A phenylalanine on a β-strand, next to a helix lined with leucines, marked the binding site on the target, a type III secretion system chaperone from Pandoraea. The binder was a nanobody, and each mutant was made from the running best and compared with it. All structures and outcomes described here were computed from models of the interface, and none was measured.

Target sequence: MNYTYVQEIVAACCRHASPQHLFSDDNVAELPVDDGSTLAFEITDDALLVMRIFANSQSDGAELLALLEIANASHGWYLGISPGFSDHDQRPMLFVRLDDSEIDFASVQCAIDTLNEAYRRWQHRVAMRDANSSDI

Starting nanobody: QVQLQESGGGLVQAGGSLRLSCKASGITLSLLLMTWYRQAPGKERELVALILNNGQTTTVDSVKGRFTISRDNVQNTVYLEMNNLKPEDTAVYYCNALRFYYFNNYWGQGTQVTVSS

Folding the sequences together gives this model.
Amino acid sequence: MNYTYVQEIVAACCRHASPQHLFSDDNVAELPVDDGSTLAFEITDDALLVMRIFANSQSDGAELLALLEIANASHGWYLGISPGFSDHDQRPMLFVRLDDSEIDFASVQCAIDTLNEAYRRWQHRVAMRDANSSDI
Amino acid sequence: QVQLQESGGGLVQAGGSLRLSCKASGITLSLLLMTWYRQAPGKERELVALILNNGQTTTVDSVKGRFTISRDNVQNTVYLEMNNLKPEDTAVYYCNALRFYYFNNYWGQGTQVTVSS
Repeated sequence: MNYTYVQEIVAACCRHASPQHLFSDDNVAELPVDDGSTLAFEITDDALLVMRIFANSQSDGAELLALLEIANASHGWYLGISPGFSDHDQRPMLFVRLDDSEIDFASVQCAIDTLNEAYRRWQHRVAMRDANSSDI
Repeated sequence: QVQLQESGGGLVQAGGSLRLSCKASGITLSLLLMTWYRQAPGKERELVALILNNGQTTTVDSVKGRFTISRDNVQNTVYLEMNNLKPEDTAVYYCNALRFYYFNNYWGQGTQVTVSS
């Protein structure tokens, strides 16, 4: 893994900040999003993890079902996404794993865009359920 | 090391019942989000039901009221009780475990359920 190269790509995709200010000593970068979620990156020995970490710790079963359905449906997309939980506060997340050989500007941008779309779909499903519940 | 083993599938007439089991080894159910999926021939895999580590359950609308997910922490096993089965429920049923670390996702080998009309 070329850590400096990957940090530079991520900084470029985020259109911001020098790479060394983005990443911690543990090769983790976290960028808050206006909707309360977090766009996060982790560089390992063999992969870049691109993550969208949800705002709420421990979603209810209906919210998790929606998240899992979106992740499952993504297997028909250009770039499939995986469900998970953050290890610090166990917040639900969606993520993409890019192997070392796959990492370039296009692949990282595609991962970010795919996660943004998935999160918008999740928000829409949750908002529709809340609207229906408030009618009762 | 972590393994999921499904059982309880088979051939059943429409209107009948089956109980699927998913036995976990190498990890306790209290650390896992457990989910049942199914895949019919020529169709995409779909979610059926999930059970949280706190015991809360959720089922998809197409099986709501007919299928119930449950767990037995002593046997380290998750169940799918399937009632009023229909031919459209014919599929391979898969057990899935998602650990609270983001990279731990485990699948069983699947068990066939066939519902004759």

Residues were numbered sequentially along each chain, not by an antibody scheme. In the starting model, the nanobody's framework and CDR2 covered the target helix from Gly61 to Asn72. Its CDR1 and CDR3 met the strands around the phenylalanine, Phe85.

The first mutant, Leu98Phe, enlarged a CDR3 leucine that rested on target Pro83, Gly84 and Phe85. Bearing this substitution, the nanobody was predicted to bind far less strongly. It could no longer be placed reliably on the target, so its contacts were unknown. A rigid ring may have been too bulky so close to the strand.

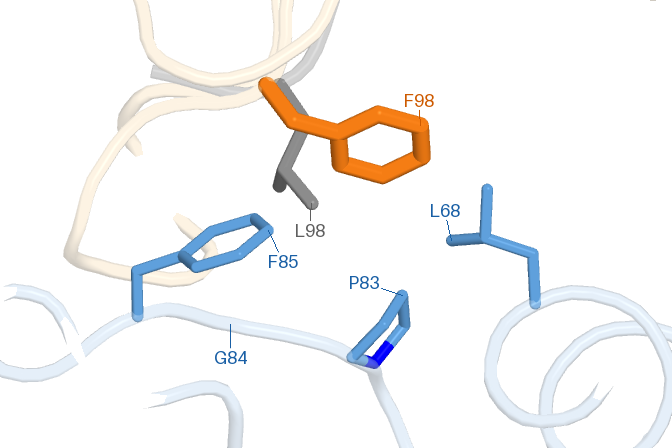
Leu98Phe beside target Leu68, Pro83, Gly84 and Phe85, with the old side chain gray, the new one orange and target residues blue. These views use one predicted model apiece and draw its polar contacts as dashes; the discussion ignores those that don't recur across predictions.

Leu32Val shortened a CDR1 residue that had no persistent contact with the target. In this mutant, predicted binding was essentially preserved, and the starting design was retained. Valine made no lasting contact either, which probably explained the indifference.

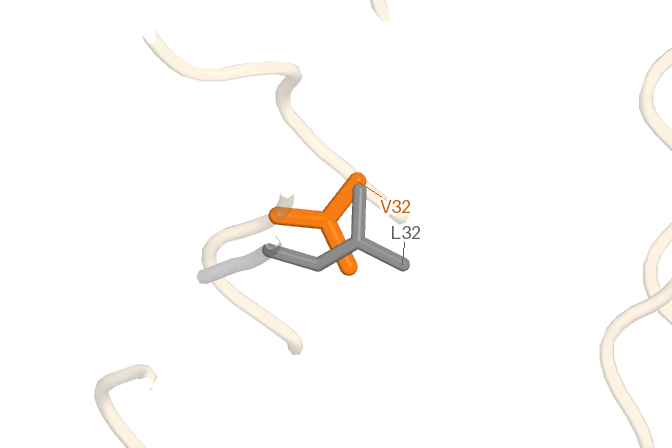
Leu32Val, with no target residue near enough to be drawn.

Thr58His put an imidazole in CDR2, where threonine lay against target Gly61 and Leu65. With this mutation, the nanobody was predicted to rank below the running best. Histidine kept both partners, but binder Leu47 lost target Asn72 and binder Leu98 lost target Gly84. The larger side chain may have nudged the nanobody out of its close fit.

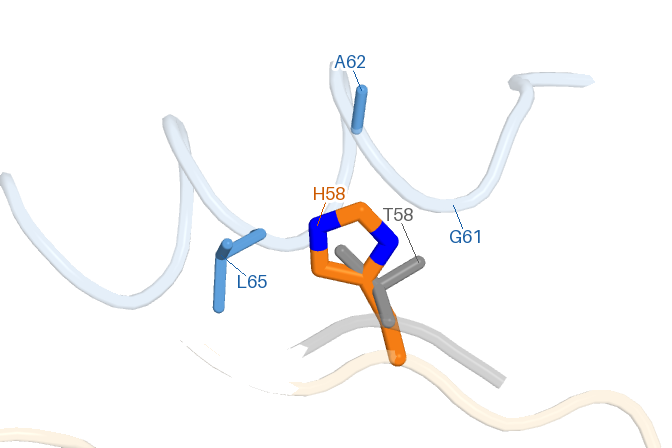
Thr58His with target Gly61, Ala62 and Leu65.

Leu50Thr+Phe100Leu changed a CDR2 leucine seated on target Leu64 and Leu65, and a CDR3 ring touching target Phe85 and Gln90. The pair was computed to lower affinity sharply. Thr50 met Leu64 and Leu68, while Leu100 kept only Phe85. Binder Leu47 also parted from target Glu69 and Asn72, and binder Leu98 from Phe85. Loss of nonpolar surface over both helix and strand was a plausible cause, though the blame could not be divided.

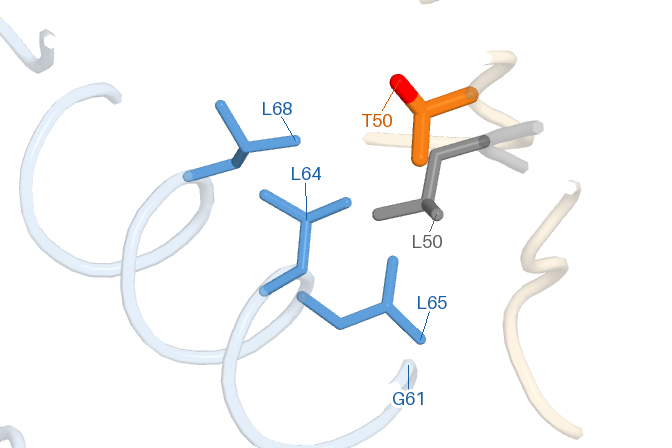
Leu50Thr with target Gly61, Leu64, Leu65 and Leu68.

Leu50Val altered the same CDR2 contact with target Leu64 and Leu65, this time alone. Bearing valine, the nanobody was expected to bind less strongly. Val50 touched target Leu68 instead, and although binder Leu33 picked up Leu64, binder Leu47 lost target Asn72. Being hydrophobic was apparently not enough, since the shorter, β-branched side chain lacked leucine's reach.

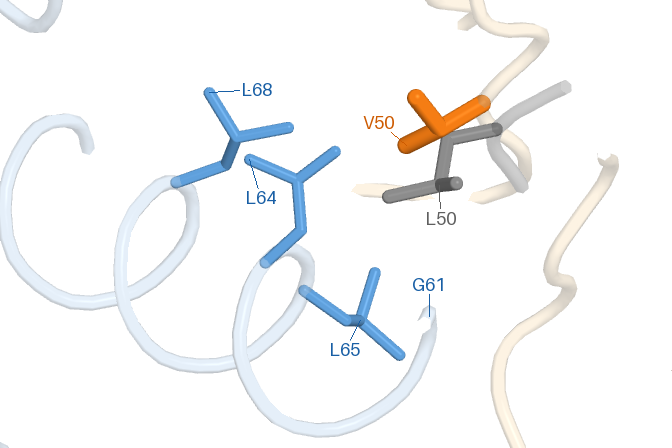
Leu50Val with target Gly61, Leu64, Leu65 and Leu68.

Thr35Asn+Phe100Leu replaced a CDR1 threonine that grazed target Leu68, along with the CDR3 ring on target Phe85 and Gln90. In this mutant, predicted binding was greatly diminished, and no dependable arrangement of the complex emerged. An amide near Leu68 and the loss of the ring could each have been costly, but neither mutation was tried alone.

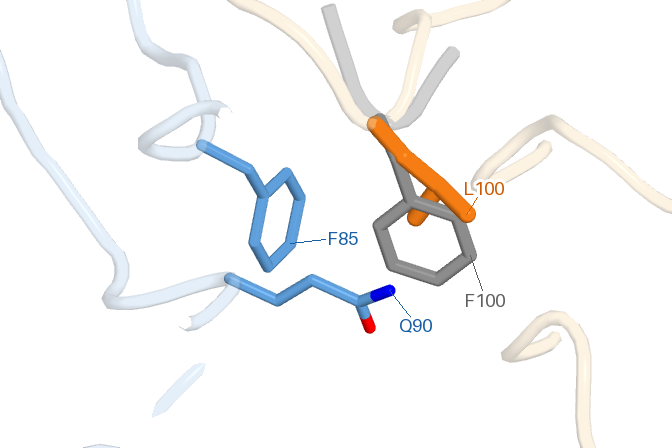
Phe100Leu with target Phe85 and Gln90.

Asn105Gln added a methylene to a CDR3 side chain that had no stable partner on the target. With this mutation, the nanobody was predicted to rank above the running best, and it took that place. Gln105 brushed target Pro83, while binder Arg45 lost a hydrogen bond to target His75. The extra reach may have helped, but so faint a contact did not fully explain the gain.

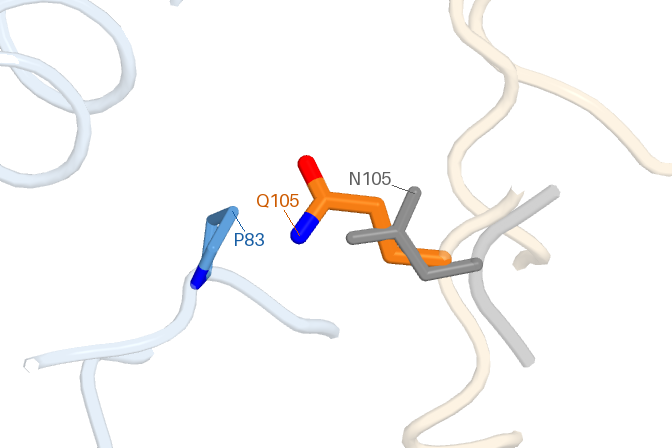
Asn105Gln with target Pro83.

Leu50Val was then made with Gln105 in place, again shortening the leucine on target Leu64 and Leu65. The variant was computed to lower affinity. As before, valine traded those partners for Leu68, and binder Leu47 lost target Asn72. The repetition suggested a local packing defect, independent of the change in CDR3.

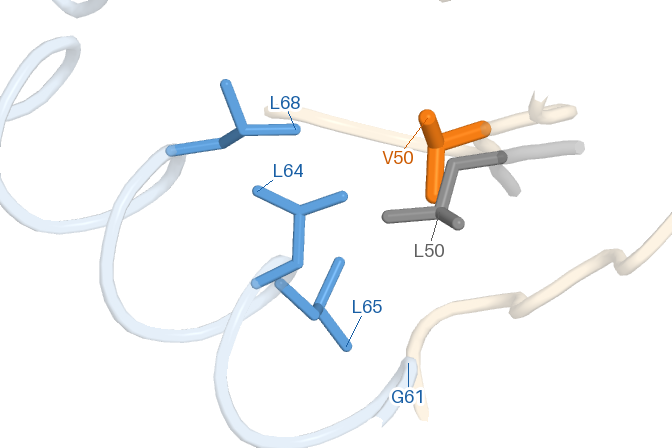
Leu50Val with target Gly61, Leu64, Leu65 and Leu68.

Tyr102Gly removed a CDR3 ring that had initially lain on target Leu49 and Met93, but in the running best only skimmed Gly84 and Phe85. Bearing glycine, the nanobody was predicted to bind more strongly, and the mutation was carried forward. The backbone of Gly102 formed hydrogen bonds with the backbone of target Phe85 and with Asp87. Glycine adopts conformations unfavorable to other residues, and probably let the loop approach the strand closely enough to pair with it.

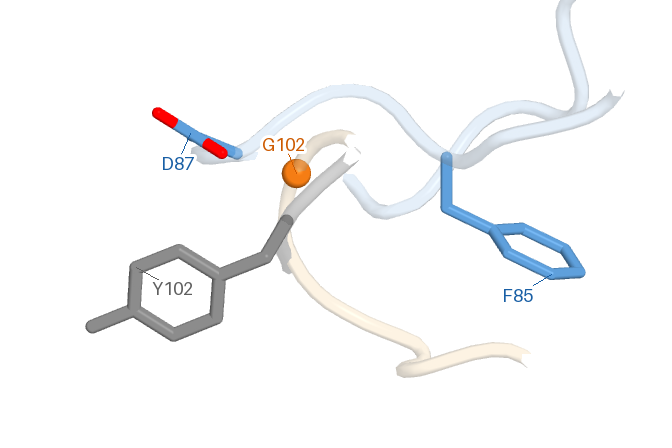
Tyr102Gly with target Phe85 and Asp87.

Leu33Phe enlarged the CDR1 residue that leaned on target Phe85. In this mutant, predicted binding was about the same, and the running best stood. The ring reached target Leu64 and Leu68 as well as Phe85, and binder Phe100 gained target Gln90. However, binder Gly102 lost its backbone bond to Phe85, and binder Leu98 and Gln105 lost target Gly84 and Pro83, respectively. Better coverage of the helix seemed to be offset along the strand.

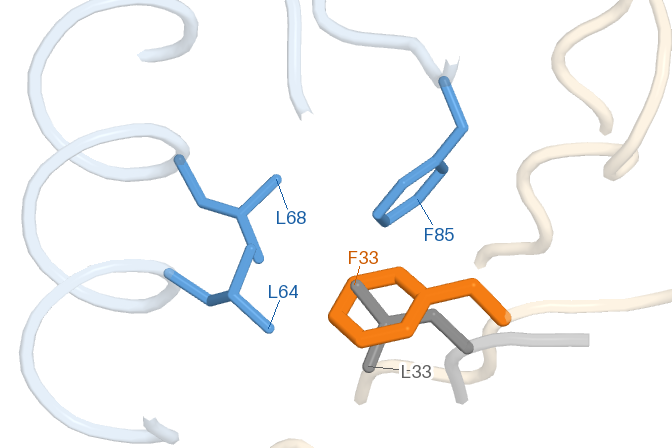
Leu33Phe with target Leu64, Leu68 and Phe85.

Gln56Glu introduced a negative charge in CDR2, where glutamine lightly touched target Asp60 and Gly61. With this mutation, the nanobody was predicted to rank alongside the running best, which was kept. Glutamate made only glancing contact with target Ser59. At this rim position, water could presumably accommodate the charge despite the nearby aspartate.

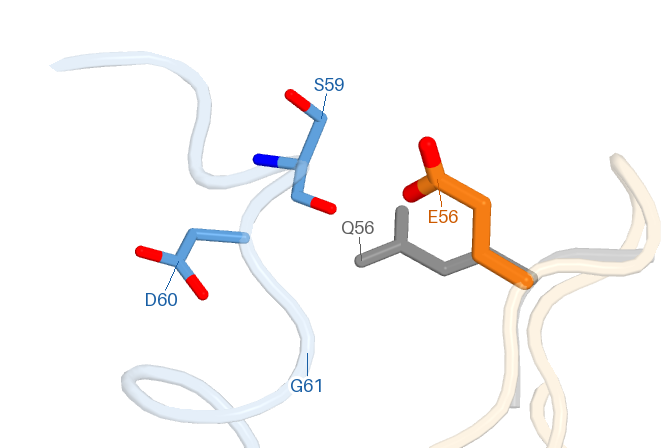
Gln56Glu with target Ser59, Asp60 and Gly61.

Arg99Phe+Phe100Tyr changed adjacent CDR3 residues, the arginine just reaching target Phe85 and the phenylalanine pressed against it. The pair was computed to enhance affinity and became the running best. Each new residue met Phe85 much as its predecessor had. Elsewhere, binder Leu50 lost target Leu64, binder Leu98 lost target Gly84, and binder Gly102 lost its bond to target Asp87. These contacts did not account for the improvement, and neither mutation could be credited separately.

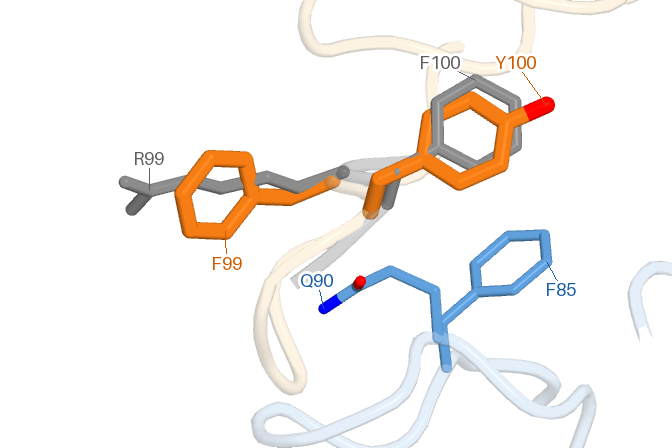
Arg99Phe+Phe100Tyr with target Phe85 and Gln90.

Thr35Glu+Leu98Ile altered the threonine bordering target Leu68 and the leucine lying on target Pro83 and Phe85. Bearing both substitutions, the nanobody was expected to bind far less strongly, and its position on the target became uncertain. Burying a carboxylate beside leucine is generally costly, and isoleucine's branch may have fitted the strand poorly. Either or both could have been responsible.

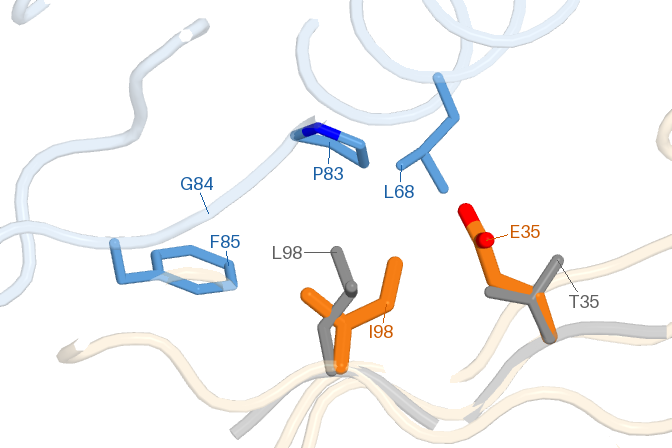
Thr35Glu+Leu98Ile laid onto the earlier design's pose, with target Leu68, Pro83, Gly84 and Phe85.

Tyr101Pro replaced a CDR3 ring that rested against target Gln90. In this mutant, predicted binding was diminished. Proline touched target Phe85 and Asp87 instead. These contacts may not have repaid the loss of Gln90, or proline may have constrained the backbone next to binder Gly102.

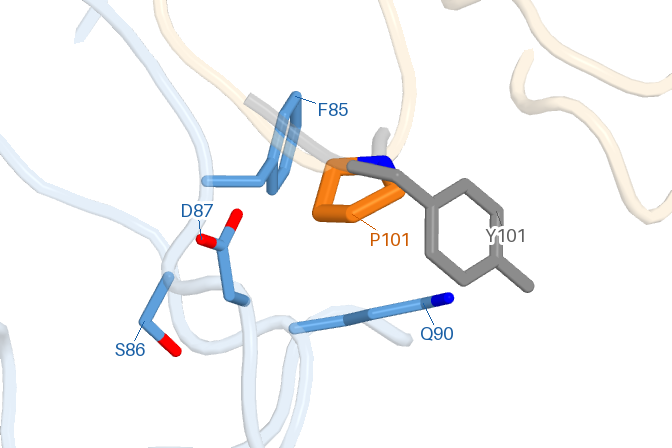
Tyr101Pro with target Phe85, Ser86, Asp87 and Gln90.

Leu33Asn exchanged the CDR1 leucine on target Phe85 for a polar residue of similar size. With this mutation, the nanobody was predicted to rank far below the running best. Asparagine scarcely reached target Leu64 and Phe85. Binder Tyr100 moved from Phe85 to Gln90, while binder Leu50 regained Leu64. Since phenylalanine had been tolerated here, the position appeared to need nonpolar surface more than an exact shape.

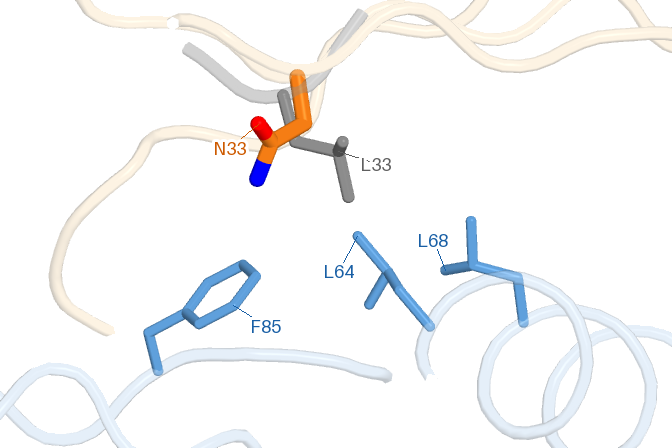
Leu33Asn with target Leu64, Leu68 and Phe85.

The best design overall was Arg99Phe+Phe100Tyr+Tyr102Gly+Asn105Gln. It had a confidently modelled interface and was predicted to rank far above the starting nanobody.

Final sequence: QVQLQESGGGLVQAGGSLRLSCKASGITLSLLLMTWYRQAPGKERELVALILNNGQTTTVDSVKGRFTISRDNVQNTVYLEMNNLKPEDTAVYYCNALFYYGFNQYWGQGTQVTVSS

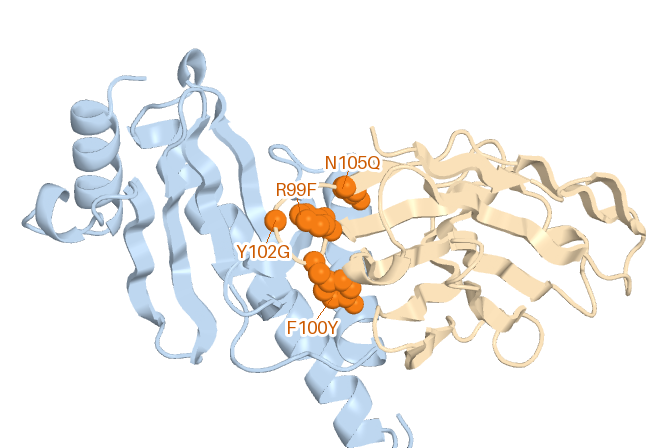
The whole final complex, with the target pale blue, the binder pale orange and side chains that differ from the start as orange spheres.

The predictions favored a binder that covered both the helix and the strands with fitted, largely nonpolar side chains. On the helix, binder Leu47, Leu50, Leu52, Thr58 and Val60 lay over the patch around target Leu64, Leu65 and Leu68. Binder Tyr37 touched target Asn72, and binder Arg45 hydrogen-bonded to it. Leucine was preferred to valine at binder position 50, and threonine to histidine at 58.

Around target Phe85, the models favored leucine or phenylalanine at binder position 33, leucine at 98, and the Phe99 and Tyr100 pair. They also preferred Tyr101 against target Gln90, glycine at 102 and glutamine at 105. Binder Phe103, never varied, covered target Leu49, Met51, Met93 and Phe95 in the final complex. The mutations tried at binder positions 32 and 56 made little difference. The predictions argued against asparagine at 33, phenylalanine at 98 and proline at 101 and, less certainly because they were only tried in pairs, against larger polar residues at 35 or loss of the aromatic ring at 100.